The target is a NarL/FixJ family DNA-binding response regulator from Nitrosospira briensis.

Target sequence: MTEESIVRIMIVDDLPIVIHGLRQVLEATPTFSVVAEAGNAEEARFHVKNRKIDLVIMDIRLQSSTNGIELTKEFSAGIENPAILIFSDEKHVEFVRRALRAGARGYLLKGSDIGKIRSAIGIVMEGSIYLDVKLPRPTQQELDPLTPTEEKVLRLISEWKTTKQLAFELELAESTVKTHKRNIMSKLYLSGSHELEREAIGRYGNPDDRGGR

Starting minibinder sequence: MSEDWDETLERIKRRDGKSIAVKASPNGNGEYYAIFQFERNGKLRSMVIVNDDRDYLESAVELGLEIIEELQ

Predicted starting complex, target first:
């Protein structure tokens, strides 16, 4: 990347405060231009089709039927696709591997300072790979099983219970149920609610109840 | 540190049959960058893994080699 080139960036994140904060940080660098923002997969698809975008900064967790890793795979098809840099709270190396297999060329942790962000973009725009990854400790992975409550949450998801129904049955606040879902996904290395539902069904579901037998 | 790094690089080259250069350097924040240089589609490419603990350098090298193999 030459220092004189403008890198045209799209930010994809379902939280407006994250988009706003990231735009402010990126535009402190004169060679970066945020040319598009997307709060969901459909907006991201529209902008990729209708704008010149060199780099996509992609959150993994989107409130869409398509998560950010799946969207990365979608955008990485073809020769003149944008470079994709994942920007995520998920630190485990398995998320990094899945992102790279989907076509991402960088993985950056939320909370990184502008220096790291600038370095990552520079490396990725040159066609190289930048990984900011926390190496797993074997005992931590082996000792982080689902709690009994998390197992019950996962079972109830296999029974098609809504967050409200889960909260009622478990005598918990809805926000607490959502926290349990996020913890389950982190422990099982799942990147979205569709994968969580598939996992729940695989563990506890009746194979005949989906009309596919 | 440099001696351990050099030994790791030599083993990597012999094992893969490819020219892979691995360097580890501290930065201004006390972090270590493991930098891999490898050939892909006739061009020299880099991969950088950021690591905040010198004691995990060998694990970072192993991870990087696994990733490079998966991507090729």
């Amino acid at each position: 990347m030459t220092e004189e080139s403008i890198v045209r960036i799209m930010i994809v994140d379902d939280l407006p405060i994250v988009i706003h904060g990231l735009r402010q940080v990126l535009e402190a660098t004169p060679t970066f231009s945020v040319v598009a923002e997307a709060g969901n997969a459909e907006e991201a698809r529209f902008h990729v089709k209708n704008r010149k975008i060199d780099l996509v900064i992609m959150d993994i967790r989107l409130q869409s039927s398509t998560n950010g890793i799946e969207l990365t795979k979608e955008f990485s098809a073809g020769i003149e696709n944008p470079a994709i840099l994942i920007f995520s709270d998920e630190k485990h190396v398995e998320f990094v591997r899945r992102a790279l297999r989907a076509g991402a060329r960088g993985y950056l942790l939320k909370g990184s300072d502008i220096g790291k962000i600038r370095s990552a973009i520079g490396i990725v725009m040159e066609g190289s790979i930048y990984l900011d990854v926390k190496l797993p400790r074997p005992t931590q992975q082996e000792l982080d099983p689902l709690t009994p409550t998390e197992e019950k949450v996962l079972r109830l998801i296999s029974e098609w219970k809504t967050t409200k129904q889960l909260a009622f049955e478990l005598e918990l606040a809805e926000s607490t149920v959502k926290t349990h879902k996020r913890n389950i996904m982190s422990k099982l290395y799942l990147s979205g609610s569709h994968e969580l539902e598939r996992e729940a069904i695989g563990r506890y579901g009746n194979p005949d109840d989906r009309g596919g037998r | 540190m440099s001696e351990d790094w050099d030994e790791t690089l030599e083993r990597i080259k012999r094992r893969d049959g490819k020219s892979i250069a691995v360097k580890a350097s501290p930065n201004g924040n006390g972090e270590y960058y493991a930098i891999f240089q490898f050939e892909r589609n006739g061009k020299l490419r880099s991969m950088v893994i950021v690591n905040d603990d010198r004691d995990y350098l060998e694990s970072a090298v192993e991870l990087g080699l696994e990733i490079i193999e998966e991507l090729q």

Every structure and every effect on binding described here is predicted by computation rather than measured.

## Design 1: neighbours in strand 3

Q: What do Met47Phe and Val48Met do to the starting binder?

A: Computed binding goes down sharply, so the starting design remains the incumbent. Binder Met47 rests on target Ile129, while Val48 touches target Ile123 and Tyr130 and pairs its backbone with Ile129 and Leu131. The variant cannot be placed reliably on the target. Larger side chains may crowd this strand pairing, but neither replacement is tested alone.

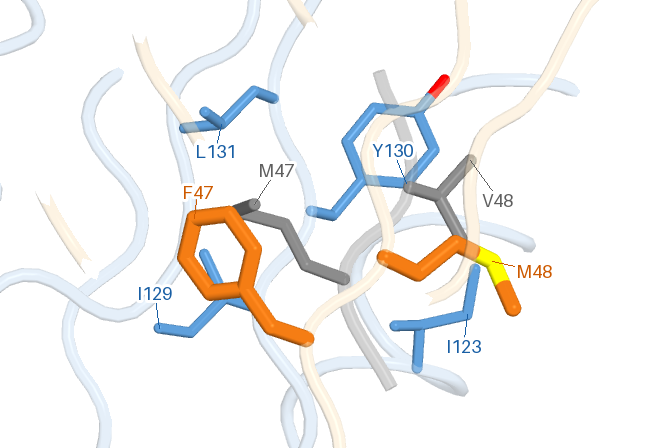
Val48Met and Met47Phe, with old side chains gray, new ones orange, and target Ile123, Ile129, Tyr130 and Leu131 blue. Each close-up shows one of several predicted models, with close polar atoms joined by dashes; the description keeps to bonds found in a majority of the models.

## Design 2: along helix 2

Q: How does the binder fare with Ala60Thr, Leu63Phe and Leu71Trp?

A: It is predicted to bind better, and all three replacements are carried forward. Where Leu63 reaches only target Val93, Phe63 also meets Val96, Arg97 and Leu135. Binder Trp71 keeps the contact with target Ile129 and adds Arg105. Position 60 only grazes target Leu135 either way. The aromatic rings plausibly bury more nonpolar surface, though the gain belongs to the set.

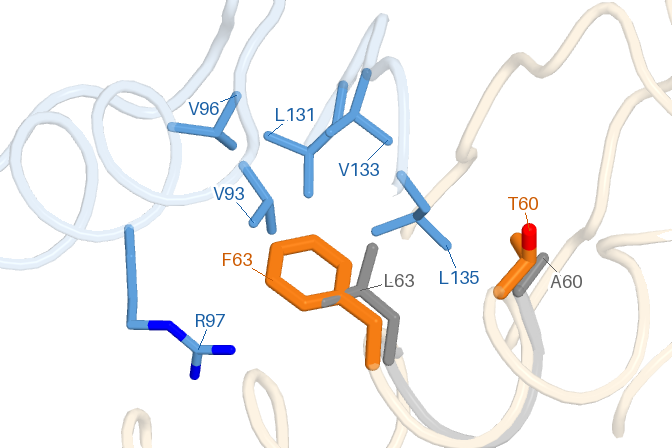
Leu63Phe and Ala60Thr beside target Val93, Val96, Arg97 and Leu135.

## Design 3: the end of strand 3

Q: What follows from Asn51Asp alone?

A: The modelled interaction gets stronger, making this the incumbent. Binder Asn51 merely brushes target Val133 and Leu135, whereas Asp51 forms a salt bridge with Lys134. Adding a complementary charge without adding bulk probably explains the gain. Nearby, binder Tyr56 trades packing on target Arg137 for Lys134, and binder Ser59 gains contact with Arg137 and a hydrogen bond to the target's Leu135 backbone.

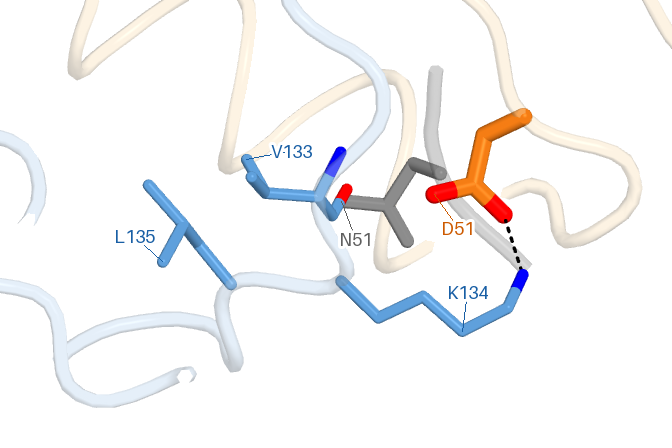
Asn51Asp beside target Val133, Lys134 and Leu135.

## Design 4: both helices

Q: What happens with Arg11His, Asp55Ile and Ile67Asp?

A: The design is far inferior by the score and is set aside. In the incumbent, Arg11 lies near the similarly charged target Arg137, Asp55 forms a salt bridge with that arginine, and Ile67 lies against target Arg97 and Leu100. No dependable bound structure emerges for the variant. Losing a salt bridge and putting a charge against leucine could both contribute.

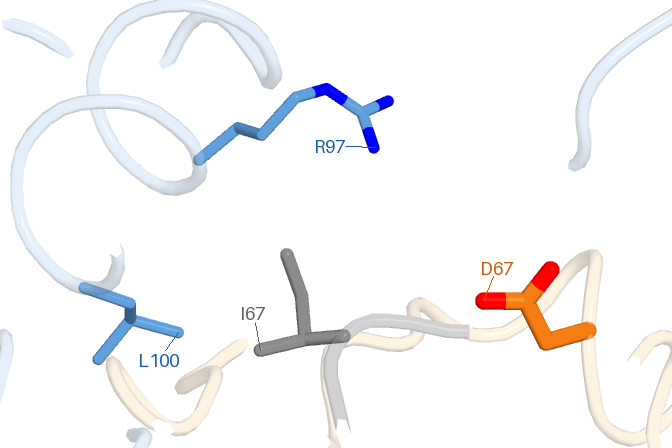
Ile67Asp near target Arg97 and Leu100, with the variant superimposed on the incumbent's pose.

## Design 5: glutamates in helix 2

Q: How do Glu62Gly and Glu70Asp affect the binder?

A: Computed binding drops steeply, and neither is kept. Binder Glu70 bridges to target Arg97 and Arg101, but the shorter Asp70 reaches only Arg101. Gly62 gives up a faint touch on target Arg137 and Pro138. The binder shifts, and its Ser59 loses hold of target Leu135 and Arg137. Reduced reach and glycine's tendency to loosen helices are both possible causes.

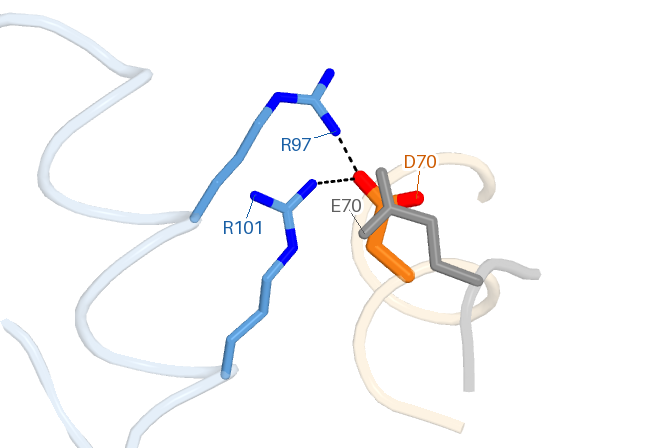
Glu70Asp with target Arg97 and Arg101.

## Design 6: the start of strand 3

Q: What comes of Arg45Leu with Ser46Asp?

A: Computed binding is about unchanged, and the incumbent stays. Binder Arg45 sits near the positive target Arg105 and hydrogen-bonds to the Gly127 backbone, whereas Leu45 simply rests against Gly127. Binder Asp46 preserves the backbone pairing with target Ile129 and adds a backbone hydrogen bond to Ser128. As the binder moves, its Asp51 switches from target Lys134 to Arg137. Gains and losses may cancel.

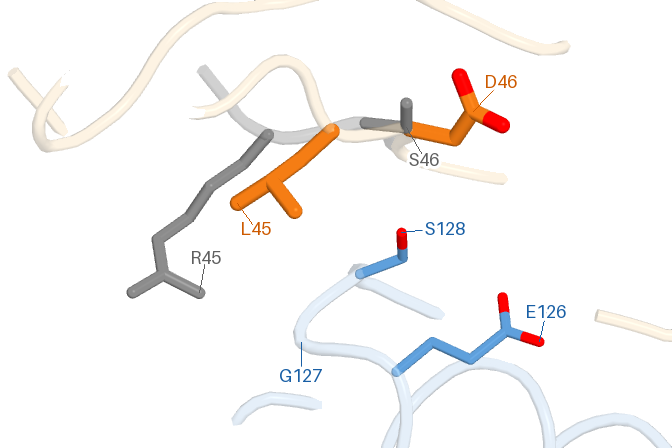
Ser46Asp and Arg45Leu alongside target Glu126, Gly127 and Ser128.

## Design 7: scattered positions

Q: Where do Arg11Asn, Gly17Pro and Leu65Ile leave the design?

A: It is predicted to bind worse and is dropped. Binder Asn11 removes a positive charge near target Arg137 but makes no lasting contact. Loop position 17 and helix position 65 have no stable target partner before or after. Binder Ser59 even gains a hydrogen bond to the target's Pro136 backbone, so the contacts do not explain the decline.

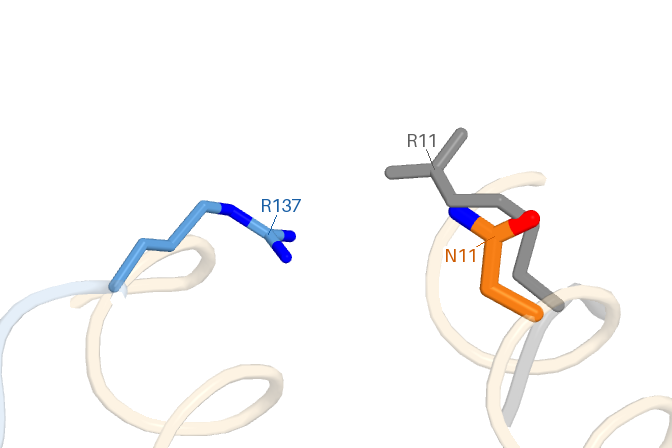
Arg11Asn with target Arg137.

## Design 8: along strand 3

Q: What is the effect of Met47Phe with Asp51Glu?

A: The modelled interaction gets weaker, so the incumbent holds. Binder Phe47 touches target Ile129 and Leu131, just as methionine does. The longer Glu51 pairs with target Arg137 instead of Lys134. The binder repositions, and its Tyr56 leaves target Lys134 and Leu135 for Arg137. That rearrangement may be the cost, although either replacement could drive it.

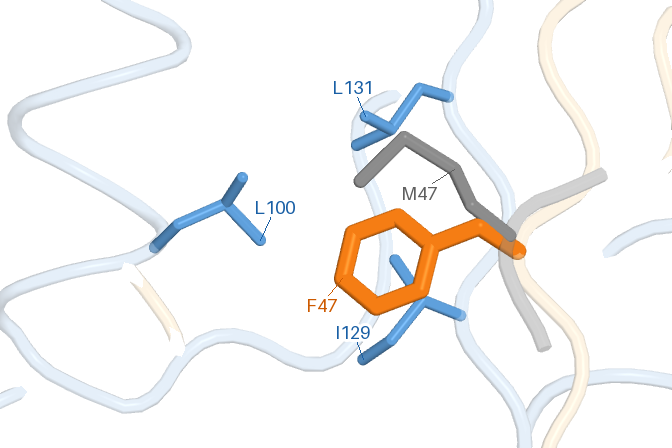
Met47Phe among target Leu100, Ile129 and Leu131.

## Design 9: strand, loop and helix

Q: How do Val48Phe, Asp52Gln and Tyr56Trp fare together?

A: Computed binding goes far down, and all are discarded. Binder Phe48 finds no partners beyond valine's. Gln52 reduces a salt bridge with target Lys134 to a hydrogen bond, and binder Asp51 loses its bridge too. Trp56 moves off target Lys134, Leu135 and Pro136 onto Arg137 and Pro138. The loosened grip around Lys134 probably matters, and bulk at position 48 is again suspect, as in design 1.

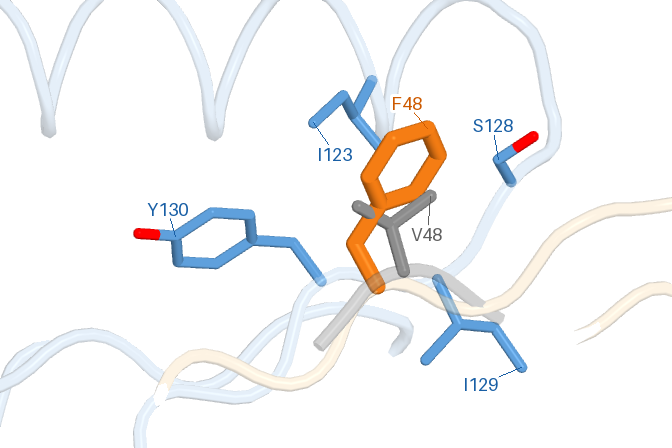
Val48Phe beside target Ile123, Ser128, Ile129 and Tyr130.

## Design 10: isoleucines in helix 2

Q: What do Glu62Ile and Phe63Ile bring?

A: The result is inferior by the score and is not retained. The incumbent's Phe63 nestles among target Val93, Val96, Arg97, Leu100, Leu131 and Leu135, while Ile63 reaches only Val93 and Arg97. Position 62 loses its glancing contact. Binder Thr60 gains packing against target Leu131 and Leu135, apparently too little to make up for the ring.

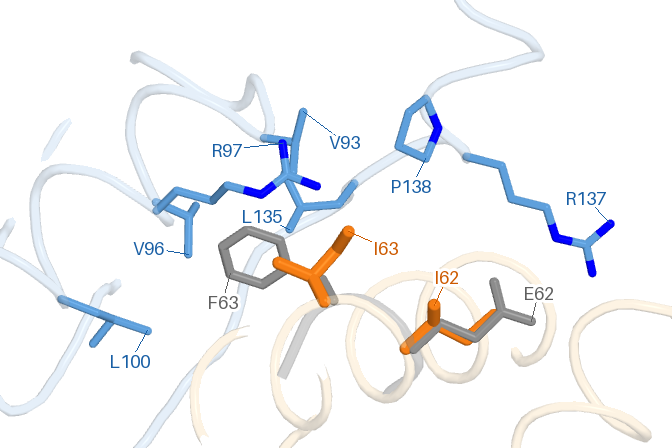
Phe63Ile and Glu62Ile with target Val93, Val96, Arg97, Leu100, Leu135, Arg137 and Pro138.

## Design 11: position 66

Q: What does Glu66Trp do in helix 2?

A: The modelled interaction becomes much weaker, so Glu66 stays. Its salt bridge to target Arg97 gives way to tryptophan packing on the same residue. The binder also shifts, separating its Phe38 from target Ile129 and its Asp51 and Tyr56 from target Lys134. A bulky neutral ring seems a poor substitute for an acid here, with effects that spread across the interface.

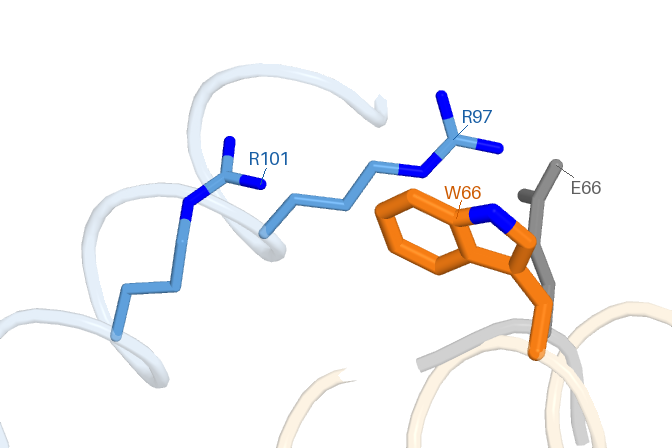
Glu66Trp near target Arg97 and Arg101.

## Design 12: a pair of tyrosines

Q: How does the binder respond to Asp52Tyr and Ile67Tyr?

A: It is predicted to bind far worse, leaving the incumbent in place. Binder Tyr52 hydrogen-bonds to target Lys116 and Asp132 and lies against Lys134, but forfeits the salt bridge to Lys134. Tyr67 retains target Leu100 and loses Arg97, while binder Val48 parts from target Ile123. The new hydrogen bonds apparently cannot repay the lost charge pairing and fit.

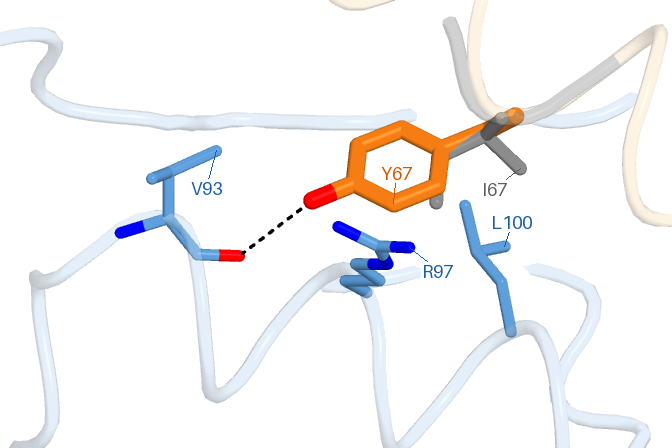
Ile67Tyr beside target Val93, Arg97 and Leu100.

## Design 13: a pair of glutamines

Q: What results from Glu31Gln and Ile67Gln?

A: Computed binding goes down, and neither is adopted. In a binder loop, neutral Gln31 avoids the like charge of target Asp132 but surrenders the salt bridge to Lys116. Gln67 touches target Leu100 without Arg97, and binder Asp51 and Tyr56 lose target Lys134. Aspartate, tyrosine and glutamine at position 67 all accompany declines, suggesting a preference for a compact nonpolar side chain, though none is tested alone.

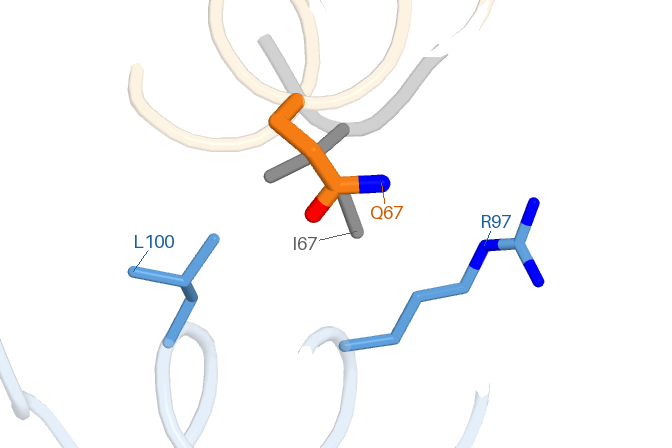
Ile67Gln with target Arg97 and Leu100.

## Design 14: same charges, different shapes

Q: Do Arg45Lys and Glu62Asp make a difference?

A: The design is about level by the score, so the incumbent continues. Binder Lys45 loses both the hydrogen bond to target Gly127 and the proximity to Arg105, which may offset each other. Asp62 gives up only a marginal contact. The binder settles differently, with its Asp51 leaving target Lys134 and both Asp51 and Asp52 bridging to target Arg137.

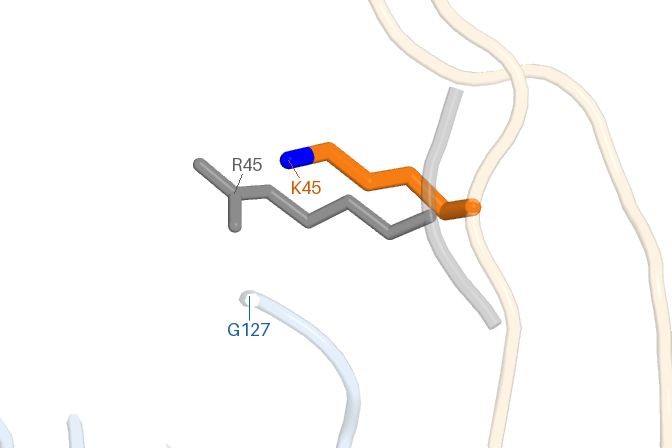
Arg45Lys near target Gly127.

## Design 15: hydroxyl groups

Q: What happens when Phe38Tyr accompanies Ser59Ala?

A: The modelled interaction weakens, and both are left behind. In binder strand 2, Phe38 rests on target Ile129, which the more polar Tyr38 hardly reaches. Ala59 lacks serine's hydroxyl and loses both the hydrogen bond to the target's Leu135 backbone and the packing against Arg137. Either loss could account for the result.

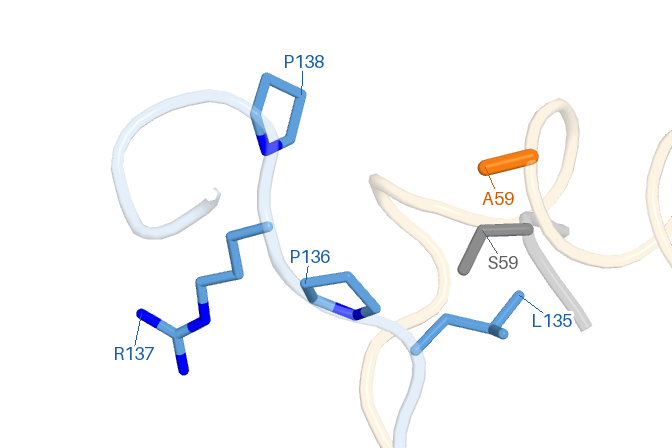
Ser59Ala alongside target Leu135, Pro136, Arg137 and Pro138.

## Design 16: positions 31 and 45

Q: How do Glu31Asp and Arg45Glu compare with the incumbent?

A: Computed binding goes up, and both enter the new incumbent. Binder Asp31 keeps the salt bridge to target Lys116 without lying close to the negative Asp132. Glu45 gives up the hydrogen bond to target Gly127 but turns a likely repulsion from Arg105 into a salt bridge. Binder Thr60 also gains a hydrogen bond to the target's Leu135 backbone. Better charge matching is the probable reason, consistent with the flat results for leucine and lysine at position 45, but the credit cannot be divided.

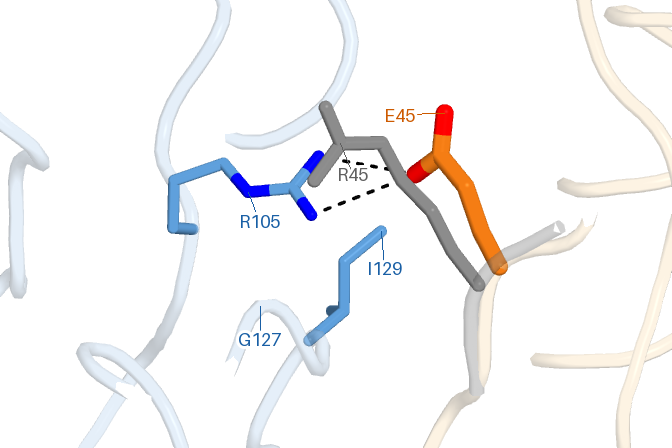
Arg45Glu with target Arg105, Gly127 and Ile129.

## Design 17: position 50

Q: What does Val50Lys do in strand 3?

A: This design is predicted to bind worse, so valine stays. Binder Lys50 preserves the backbone pairing with target Leu131 and the contact with Tyr130, but lies against Lys116 instead of Asp132. Bringing positive charges together probably outweighs the new contact between binder Val48 and target Tyr130.

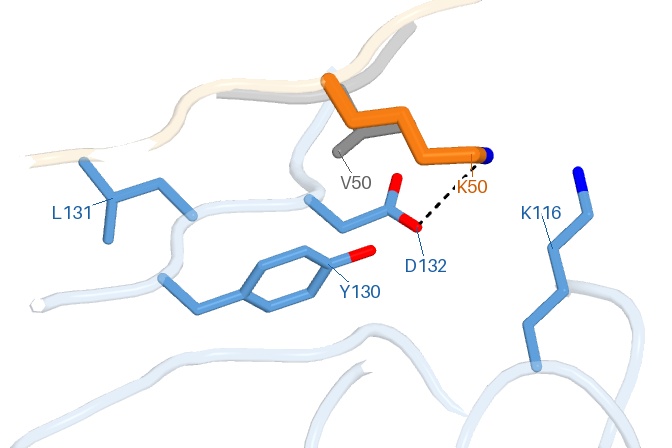
Val50Lys among target Lys116, Tyr130, Leu131 and Asp132.

## Design 18: position 63

Q: How does Phe63Ile fare by itself?

A: Computed binding falls, and Phe63 is retained. Of the broad target patch under the ring, Ile63 touches only Val93. Binder Ser59 and Thr60 also lose their hydrogen bonds to the target's Leu135 backbone. This isolates a replacement from design 10 and suggests that the ring spans a surface that isoleucine, like the original leucine, cannot cover.

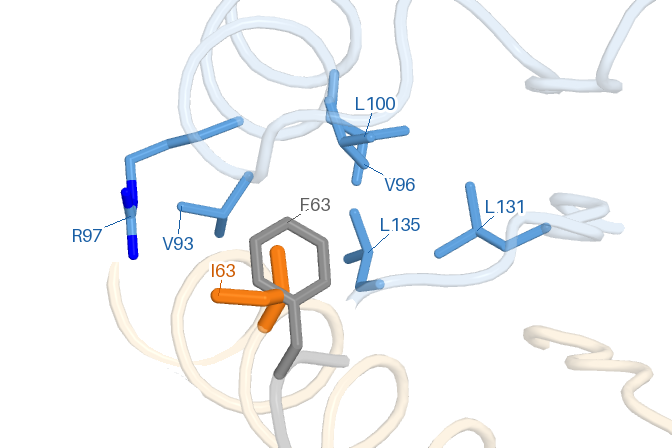
Phe63Ile with target Val93, Val96, Arg97, Leu100, Leu131 and Leu135.

## The resulting binder

Q: Which design is best overall?

A: Design 16, which is predicted to bind far better than the start. It carries Glu31Asp, Arg45Glu, Asn51Asp, Ala60Thr, Leu63Phe and Leu71Trp.

Final sequence: MSEDWDETLERIKRRDGKSIAVKASPNGNGDYYAIFQFERNGKLESMVIVDDDRDYLESTVEFGLEIIEEWQ

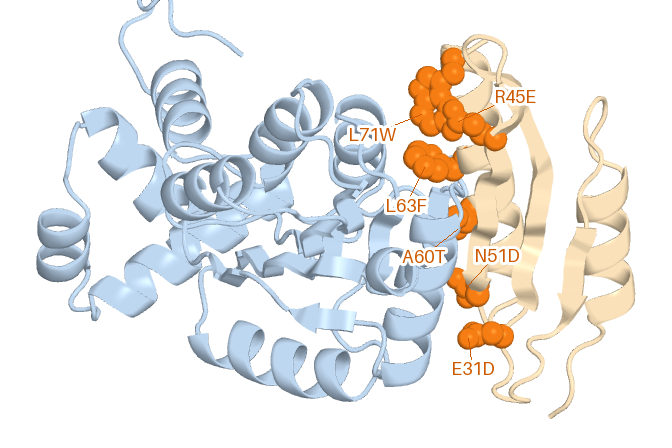
The whole final complex, with the target pale blue, the binder pale orange and side chains that differ from the start as orange spheres.

Q: What does this target want from a binder?

A: The predictions favor a strand whose backbone, at binder positions 46, 48 and 50, pairs with target Ile129 and Leu131, with compact valines at 48 and 50. Beside it, helix 2 covers the target's nonpolar patch with an aromatic ring at 63, isoleucine at 67 and tryptophan at 71, the evidence being most direct for Phe63. Binder Tyr56 lies along target Lys134 to Pro136, while small hydroxyl-bearing residues at 59 and 60 hydrogen-bond to the target's Leu135 backbone.

Around this core, the predictions favor acids facing the target's basic residues: binder Asp31 for Lys116, Glu45 for Arg105, Asp51 and Asp52 for Lys134, Asp55 and Glu58 for Arg137, and glutamates at 66 and 70 near Arg97 and Arg101. Single replacements argue against lysine at binder position 50, isoleucine at 63 and tryptophan at 66. Combined replacements warn, less firmly, against bulk at 48, losing the acid at 52, polar residues at 67 and a shorter acid at 70.